Tuning an antibody Fv against a Bacilli tetratrico peptide repeat group 5 domain-containing protein

Target sequence: MSSEELEDALLGLGSTYRTLGEYEKSKQIFLKGMETYPDNKAIQTFYAMTLYNLKEHSKAMEILLNCLTETTKDPAILSYRKAIDFYSNQLDRLWK

Starting Fv: VH: EVQLVQSGAEVKKPGASVKVSCKASGYTSTLYYDYWVRQAPGQGLEWIGEIFNFAGFINFNEKFKSRATLTVDTSTSTAYLELSSLRSEDTAVYYCARWDTTDYWGQGTLVTVSS VL: DIQMTQSPSSLSASVGDRVTITCKASQNVKEYFAWFQQKPGKAPKGLIYSADFLHSGVPSRFSGSGSGTDFTLTISSLQPEDFATYYCQQDYGDRWTFGQGTKVEIK

In silico complex, binder last:
């Protein structure tokens, strides 16, 4: 199986488990996908959806915000890239 | 029209401190970075640090971290760089800059450190 | 620290020439890379951000390319107002670094 075919298979299987409500199985497939293909932002995005289903909302937001800053071409979002990344893993923190 | 206007040139003795101001006018974004760069005579550009005008984010070049302070007064849209324990090698033009979708630069502030 | 090495350090060219400046990062900086222009006695001016996006108001004869470690600034048809020093810059890591500069002189 080519690398491209395996990437697609991991996306498909993880997404199928998610849509069937098998969220822990979906999570394990996407974790393997991210380990094998760490630069694949589609795998990361679908993983975050599964994390949402598992009530891991803070981690899901962190992944999606980092994906946003790493993939965007929008100059307005890019101008805040460092701030978005800085807050992405501390969204619940209060600053005084 | 957006302008960044810096405070005037300064002459300092070794061991003193300097505080450079950078006032923005015509700038309409409520969230922004101010960043600071210096250029010694005949030399290239050197990054000093950056500050987001919202709480929590200040980032320094490690070279300056113990001697530099960055602050922002959002009510006046003014950023400040304070550099302490000055030495002759701190002689440079100090620039402020702001970037959100277009880059804006101050005119530069010459700081001369001499005995 | 991420080192940025520009080539050449200086060049002379005629109006209308195609000019190419390269910058090599000591490690992968992805697309977090910019080019600046500086004329004598003036503040720097941003030309290119995110490796290949033109800043507003920058003439289309300027273009950027590359990703990762190897980046190029191209001026497709050099104009008299383009004599300046050009700096590359990365902002991928915790600290920003600039290249040493490339001085472009008009013959």
């Amino acid at each position: 199986m080519s690398s491209e075919e395996l990437e697609d298979a991991l996306l498909g299987l993880g997404s199928t488990y998610r849509t069937l409500g098998e969220y822990e199985k979906s999570k394990q497939i996407f974790l393997k996908g991210m380990e094998t293909y760490p630069d694949n932002k589609a795998i990361q995005t679908f993983y975050a959806m599964t994390l949402y289903n598992l009530k891991e909302h803070s981690k899901a937001m962190e992944i999606l915000l980092n994906c946003l800053t790493e993939t965007t071409k929008d100059p307005a979002i890019l101008s805040y890239r460092k701030a978005i990344d800085f807050y992405s893993n501390q969204l619940d923190r209060l600053w005084k | 029209e957006v302008q960044l206007v810096q405070s005037g040139a300064e002459v300092k003795k070794p061991g003193a401190s300097v505080k450079v101001s950078c006032k923005a006018s015509g700038y309409t974004s409520t969230l922004y970075y101010d960043y600071w760069v210096r250029q010694a005579p005949g030399q290239g550009l050197e990054w000093i640090g950056e500050i987001f005008n919202f709480a929590g984010f200040i980032n320094f070049n490690e070279k300056f971290k113990s001697r530099a302070t960055l602050t922002v007064d959002t009510s006046t849209s003014t950023a400040y760089l304070e550099l302490s324990s000055l030495r002759s090698e701190d002689t440079a033009v100090y620039y402020c800059a702001r970037w959100d979708t277009t880059d804006y630069w101050g005119q530069g502030t010459l700081v001369t450190v001499s005995s | 620290d991420i080192q940025m090495t520009q080539s050449p350090s200086s060049l002379s060219a005629s109006v209308g020439d195609r000019v190419t400046i390269t910058c090599k990062a000591s490690q992968n900086v992805k697309e977090y890379f910019a080019w600046f222009q500086q004329k004598p006695g003036k503040a720097p001016k941003g030309l290119i951000y995110s490796a290949d996006f033109l800043h507003s108001g920058v003439p289309s004869r300027f273009s950027g390319s590359g990703s990762g470690t190897d980046f190029t600034l191209t001026i497709s048809s050099l104009q008299p107002e383009d004599f300046a020093t050009y700096y590359c810059q990365q902002d991928y890591g915790d600290r920003w670094t600039f290249g040493q500069g490339t001085k472009v002189e008009i013959k």

The site is mostly helical, spanning target T69, E70 and the stretch from L78 to Y87, with K73 and W95 in loops. Binder residues are marked HC (heavy chain) or LC (light chain) and numbered sequentially along each; unmarked residues are the target's. All structures and binding effects here are computed, not measured. Each step modifies the parent, the best design so far.

1. HC Y32 grazes Y80, HC F54 rests on Y87, and LC D91 salt-bridges R81. Is binding preserved with HC Y32→S, HC F54→L and LC D91→T? No, it is predicted to fall, and the parent stays. No reliable pose emerges, though losing a negative charge beside R81 and K82 may contribute.

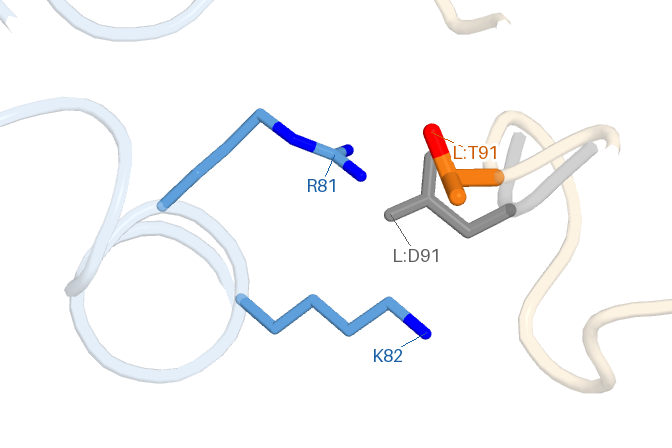
LC D91→T is overlaid on the parent's pose by R81 and K82, with the old side chain gray, the new orange and target residues blue. Dashes in these pictures mark polar contacts in a single prediction; the text goes by what most predictions agree on, which may be fewer bonds.

2. HC Y33 contacts K82 and A83, HC W99 lies against L78 and S79, and the HC D100 backbone hydrogen-bonds to S79. Which way would HC Y33→F, HC W99→L and HC D100→E move binding? Downward, in the prediction, so none is kept. The variant cannot be placed confidently, leaving the cause open.

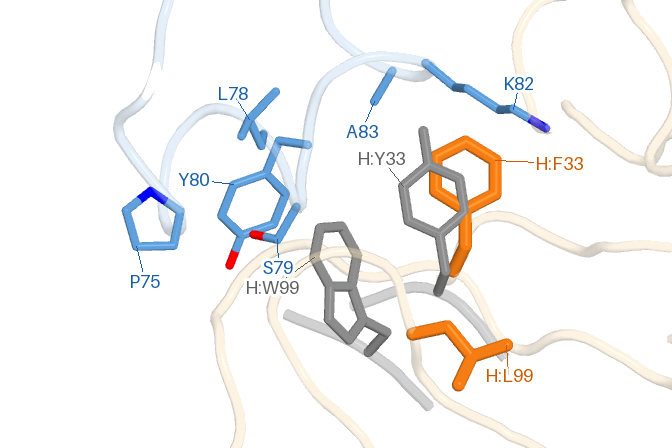
HC Y33→F and HC W99→L are overlaid on the parent's pose near L78, S79, K82 and A83.

3. Assume HC A55→V, HC W99→D and LC F53→L, where the old residues touch Y87 and W95, L78 and S79, and K73, respectively. Is binding predicted to drop? No, it is predicted to rise, making this the parent. The pose shifts, and HC V55 nestles against F86, Y87 and W95, while the other replacements make only faint contact. Filling that aromatic patch plausibly helps, though no replacement is tested alone.

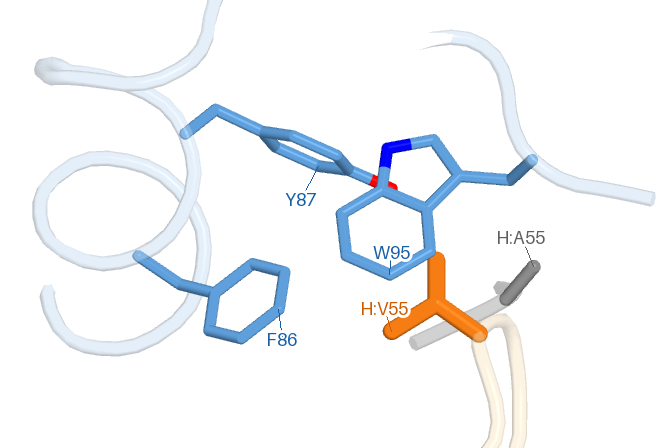
HC A55→V is shown with F86, Y87 and W95.

4. HC V55 meets that patch, LC E31 brushes E70, and LC L53 skims L78. What would you expect from HC V55→A, LC E31→N and LC L53→F? Expect weaker binding; the parent stands. LC N31 bonds to R81 and the E70 backbone, and LC F53 reaches K73. However, HC A55 loses Y87 and the bridge from LC D91 to K82 breaks, which may outweigh those gains.

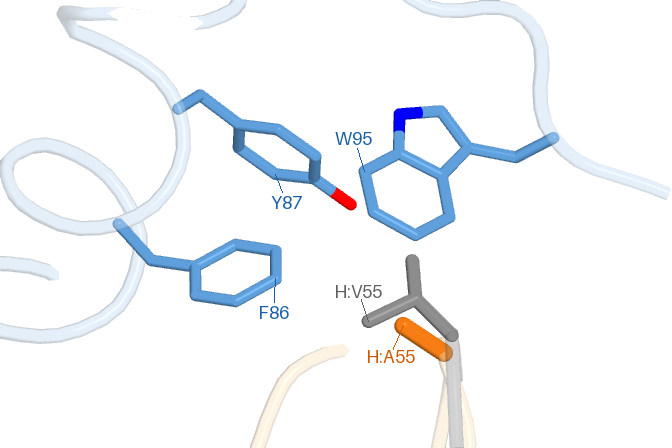
HC V55→A is shown with F86, Y87 and W95.

5. LC E31 sits at the edge of E70, and LC W96 has no lasting target contact. What happens with LC E31→N and LC W96→M? Predicted binding improves, and both carry forward. LC N31 hydrogen-bonds to the E70 backbone, while LC M96 stays clear. A neutral amide probably suits this acidic neighbor better than another negative charge.

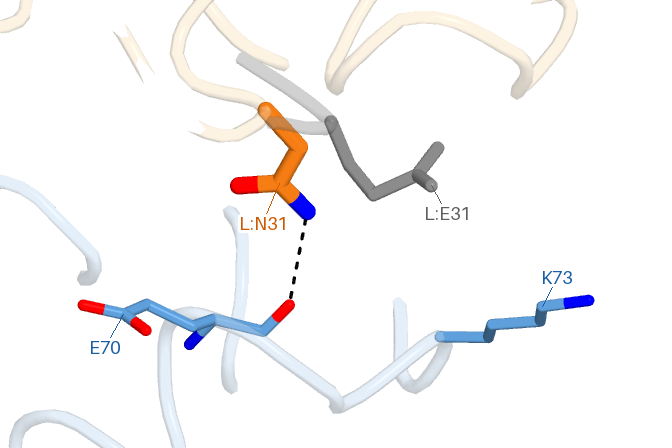
LC E31→N is shown with E70 and K73.

6. HC F52 covers A83, F86 and Y87, and HC V55 adjoins F86, Y87 and W95. Does binding survive HC F52→S and HC V55→I? The prediction has it reduced, so both are dropped. Serine loses the ring's contacts, and isoleucine trades W95 for A83. Poorer coverage of the aromatic patch is the likely cost.

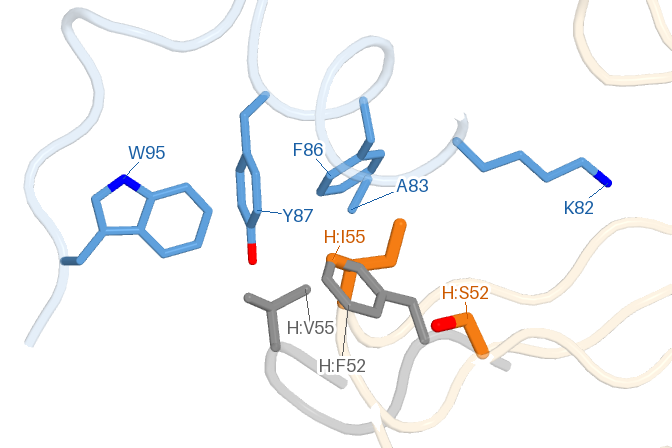
HC F52→S and HC V55→I are shown with A83, F86, Y87 and W95.

7. HC Y35 touches K82, LC Y32 hydrogen-bonds to T69 and D85, and LC S50 bonds to R81. In what direction would HC Y35→F, LC Y32→F and LC S50→W take binding? Steeply downward in the model; the parent remains. Without a dependable pose, the suspects are the lost hydroxyls and crowding by tryptophan.

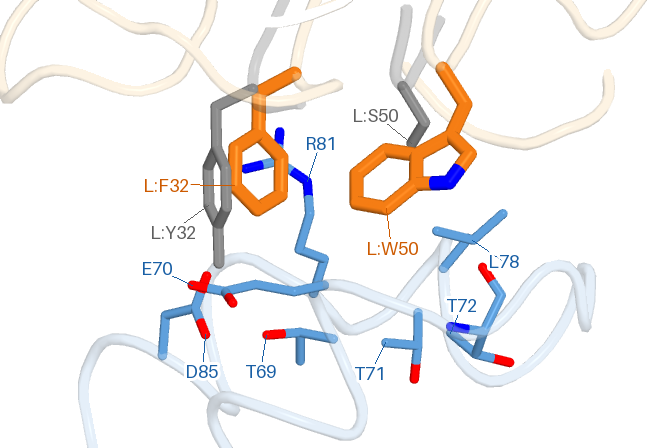
LC Y32→F and LC S50→W are shown near T69, E70, L78, R81 and D85.

8. Suppose HC D99→S and LC Y32→F, where the aspartate grazes S79 and the tyrosine bonds to T69 and D85. Does binding drop? Yes, it is predicted to, and neither is kept. HC S99 makes no stable contact. LC F32 still leans on R81 and D85 but cannot form either hydrogen bond, suggesting that the hydroxyl matters.

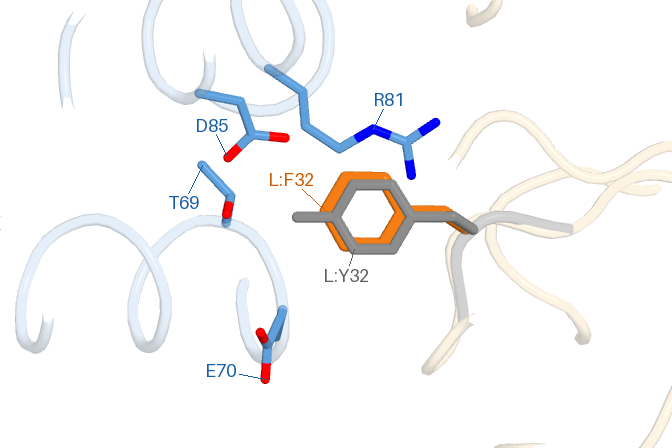
LC Y32→F is shown with T69, E70, R81 and D85.

9. HC S29 hydrogen-bonds to Y80, HC L31 presses against it, and LC S50 bonds to R81. What should we expect of HC S29→G, HC L31→F and LC S50→N? Probably weaker binding, so the parent holds. HC F31 and LC N50 keep their partners, but glycine loses Y80 and HC F52 slips off Y87. Looser aromatic packing may be responsible.

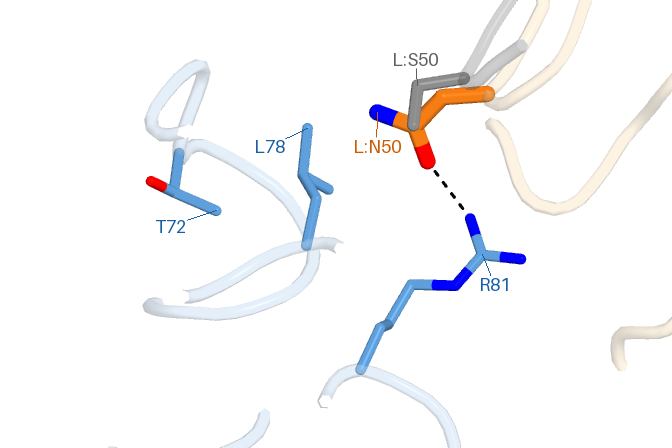
LC S50→N is shown with T72, L78 and R81.

10. HC S29 bonds to Y80, HC F57 lies on F86, and LC N28 just reaches D39. What if we go with HC S29→V, HC F57→Q and LC N28→R? Modelled binding gets weaker, and the set is discarded. LC R28 gains a salt bridge to D39, while valine keeps only packing with Y80. HC Q57 still touches F86, but a polar amide may suit that ring less well.

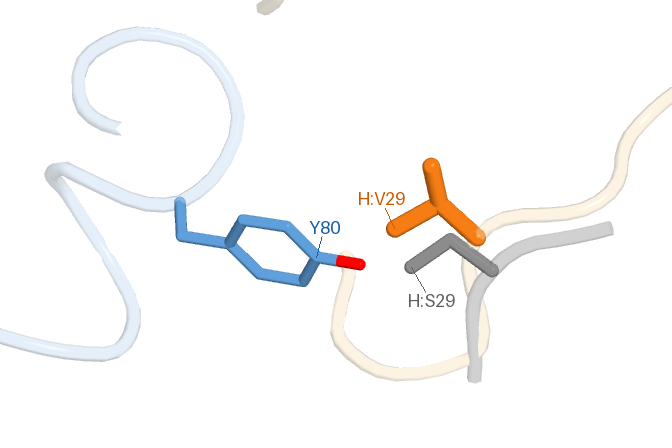
HC S29→V is shown with Y80.

11. HC Y33 rests against K82, while HC F54 and HC D100 only brush Y87 and R81, respectively. Is binding preserved with HC Y33→F, HC F54→Q and HC D100→E? Preserved and improved, the prediction says, giving a new parent. HC F33 adds F86, HC Q54 hydrogen-bonds to Y87, and the longer HC E100 salt-bridges R81. These gains apparently outweigh losing the HC S29 bond to Y80. Two of these replacements fared poorly in step 2, so context seems to matter.

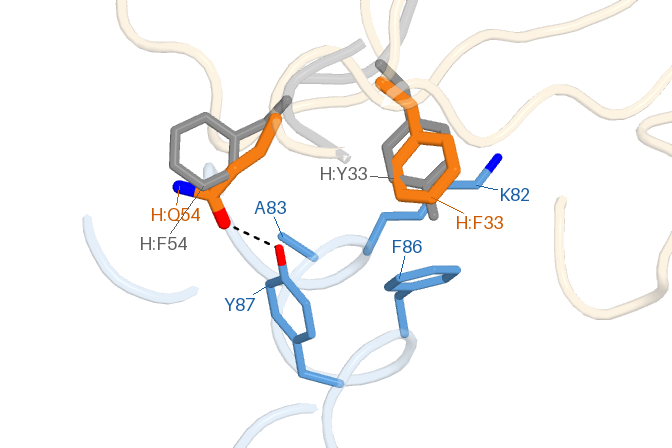
HC Y33→F and HC F54→Q are shown with K82, A83, F86 and Y87.

12. HC T101 touches L78 and bonds to its backbone, and LC S50 bonds to R81. Where would HC T101→V and LC S50→V move binding? Upward, as computed, and both join the parent. The two hydrogen bonds vanish, but both valines sit against L78. Burying this leucine is probably worth more.

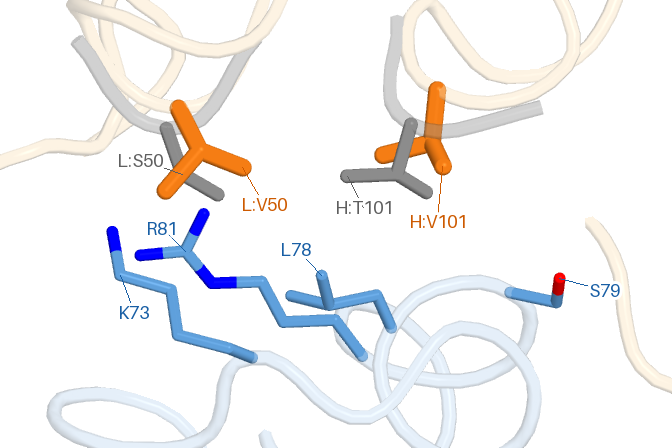
HC T101→V and LC S50→V are shown with K73, L78, S79 and R81.

13. HC F57 contacts F86, whereas HC N53 and HC I58 have no steady partner. Assuming HC N53→P, HC F57→Y and HC I58→Q, does binding drop? No, it is predicted to stay about level, and the parent is retained. Tyrosine keeps a ring on F86 and the others remain uninvolved, which would explain the tie.

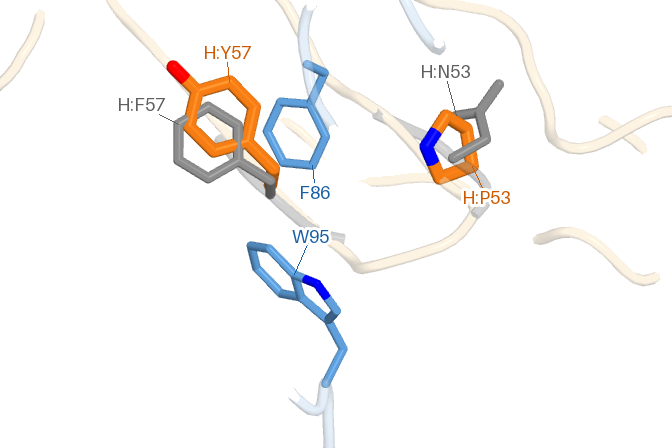
HC F57→Y and HC N53→P are shown with F86 and W95.

14. HC V55 fills the aromatic patch, LC K30 salt-bridges E70 despite nearby K41, and LC M96 grazes K82. What would you expect from HC V55→W, LC K30→N and LC M96→V? Expect much weaker binding; all are set aside. Tryptophan bonds to Y87 and reaches K96 but leaves F86, as does HC F33. The E70 bridge and the slight K82 contact also disappear. Excess bulk and lost charge pairing could both contribute.

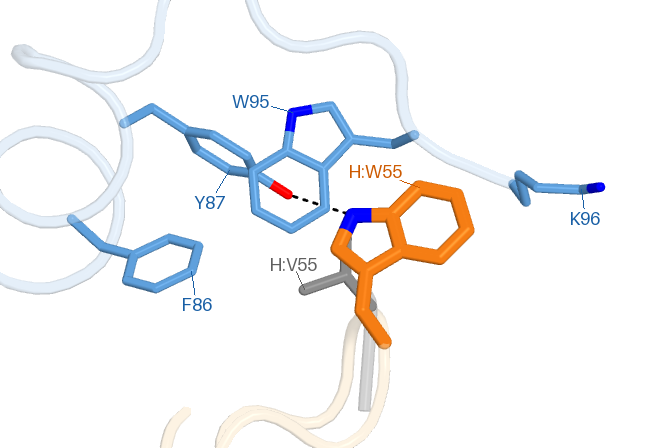
HC V55→W is shown with F86, Y87, W95 and K96.

15. HC F57 sits against F86, and HC I58 makes no regular contact. What happens with just HC F57→Y and HC I58→Q? Predicted binding is roughly unchanged, so the parent stays. The ring still meets F86, and its added hydroxyl finds no evident partner.

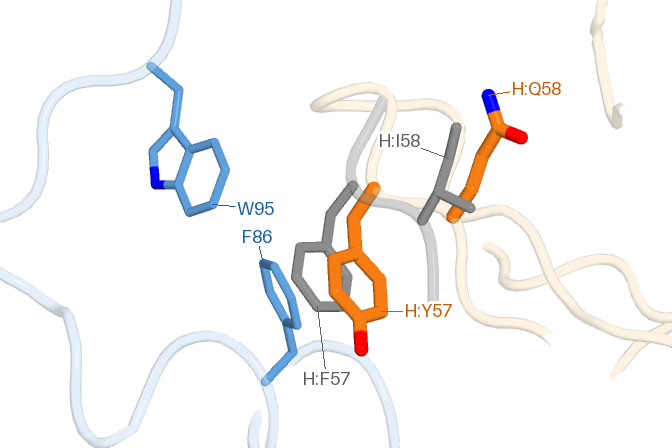
HC F57→Y and HC I58→Q are shown with F86 and W95.

The best design comes from step 12 and includes the replacements from steps 3, 5 and 11. It is predicted to bind far better than the start, with moderate confidence in its interface.

Final Fv: VH: EVQLVQSGAEVKKPGASVKVSCKASGYTSTLYFDYWVRQAPGQGLEWIGEIFNQVGFINFNEKFKSRATLTVDTSTSTAYLELSSLRSEDTAVYYCARDEVTDYWGQGTLVTVSS VL: DIQMTQSPSSLSASVGDRVTITCKASQNVKNYFAWFQQKPGKAPKGLIYVADLLHSGVPSRFSGSGSGTDFTLTISSLQPEDFATYYCQQDYGDRMTFGQGTKVEIK

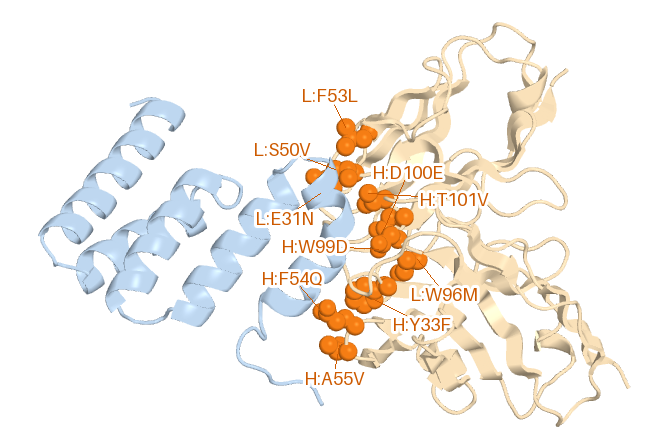
The final complex shows the target in pale blue and the binder in pale orange, with changed side chains as orange spheres.

What does this target want? The predictions favor nonpolar cover for F86, Y87 and W95: rings at HC 33, 52 and 57, and a compact valine at HC 55, with HC Q54 bonding to Y87. They favor valines at HC 101 and LC 50 against L78, and HC L31 on Y80.

Elsewhere they favor matched polar partners: HC E50 and LC D91 for K82, LC D52 for K73, LC K30 and neutral LC N31 for E70, and the LC Y32 hydroxyl for T69 and D85. They disfavor removing that hydroxyl, stripping the rings from HC 52 or 57, and putting tryptophan at HC 55 or LC 50. Since replacements always come in groups, each individual preference is an inference.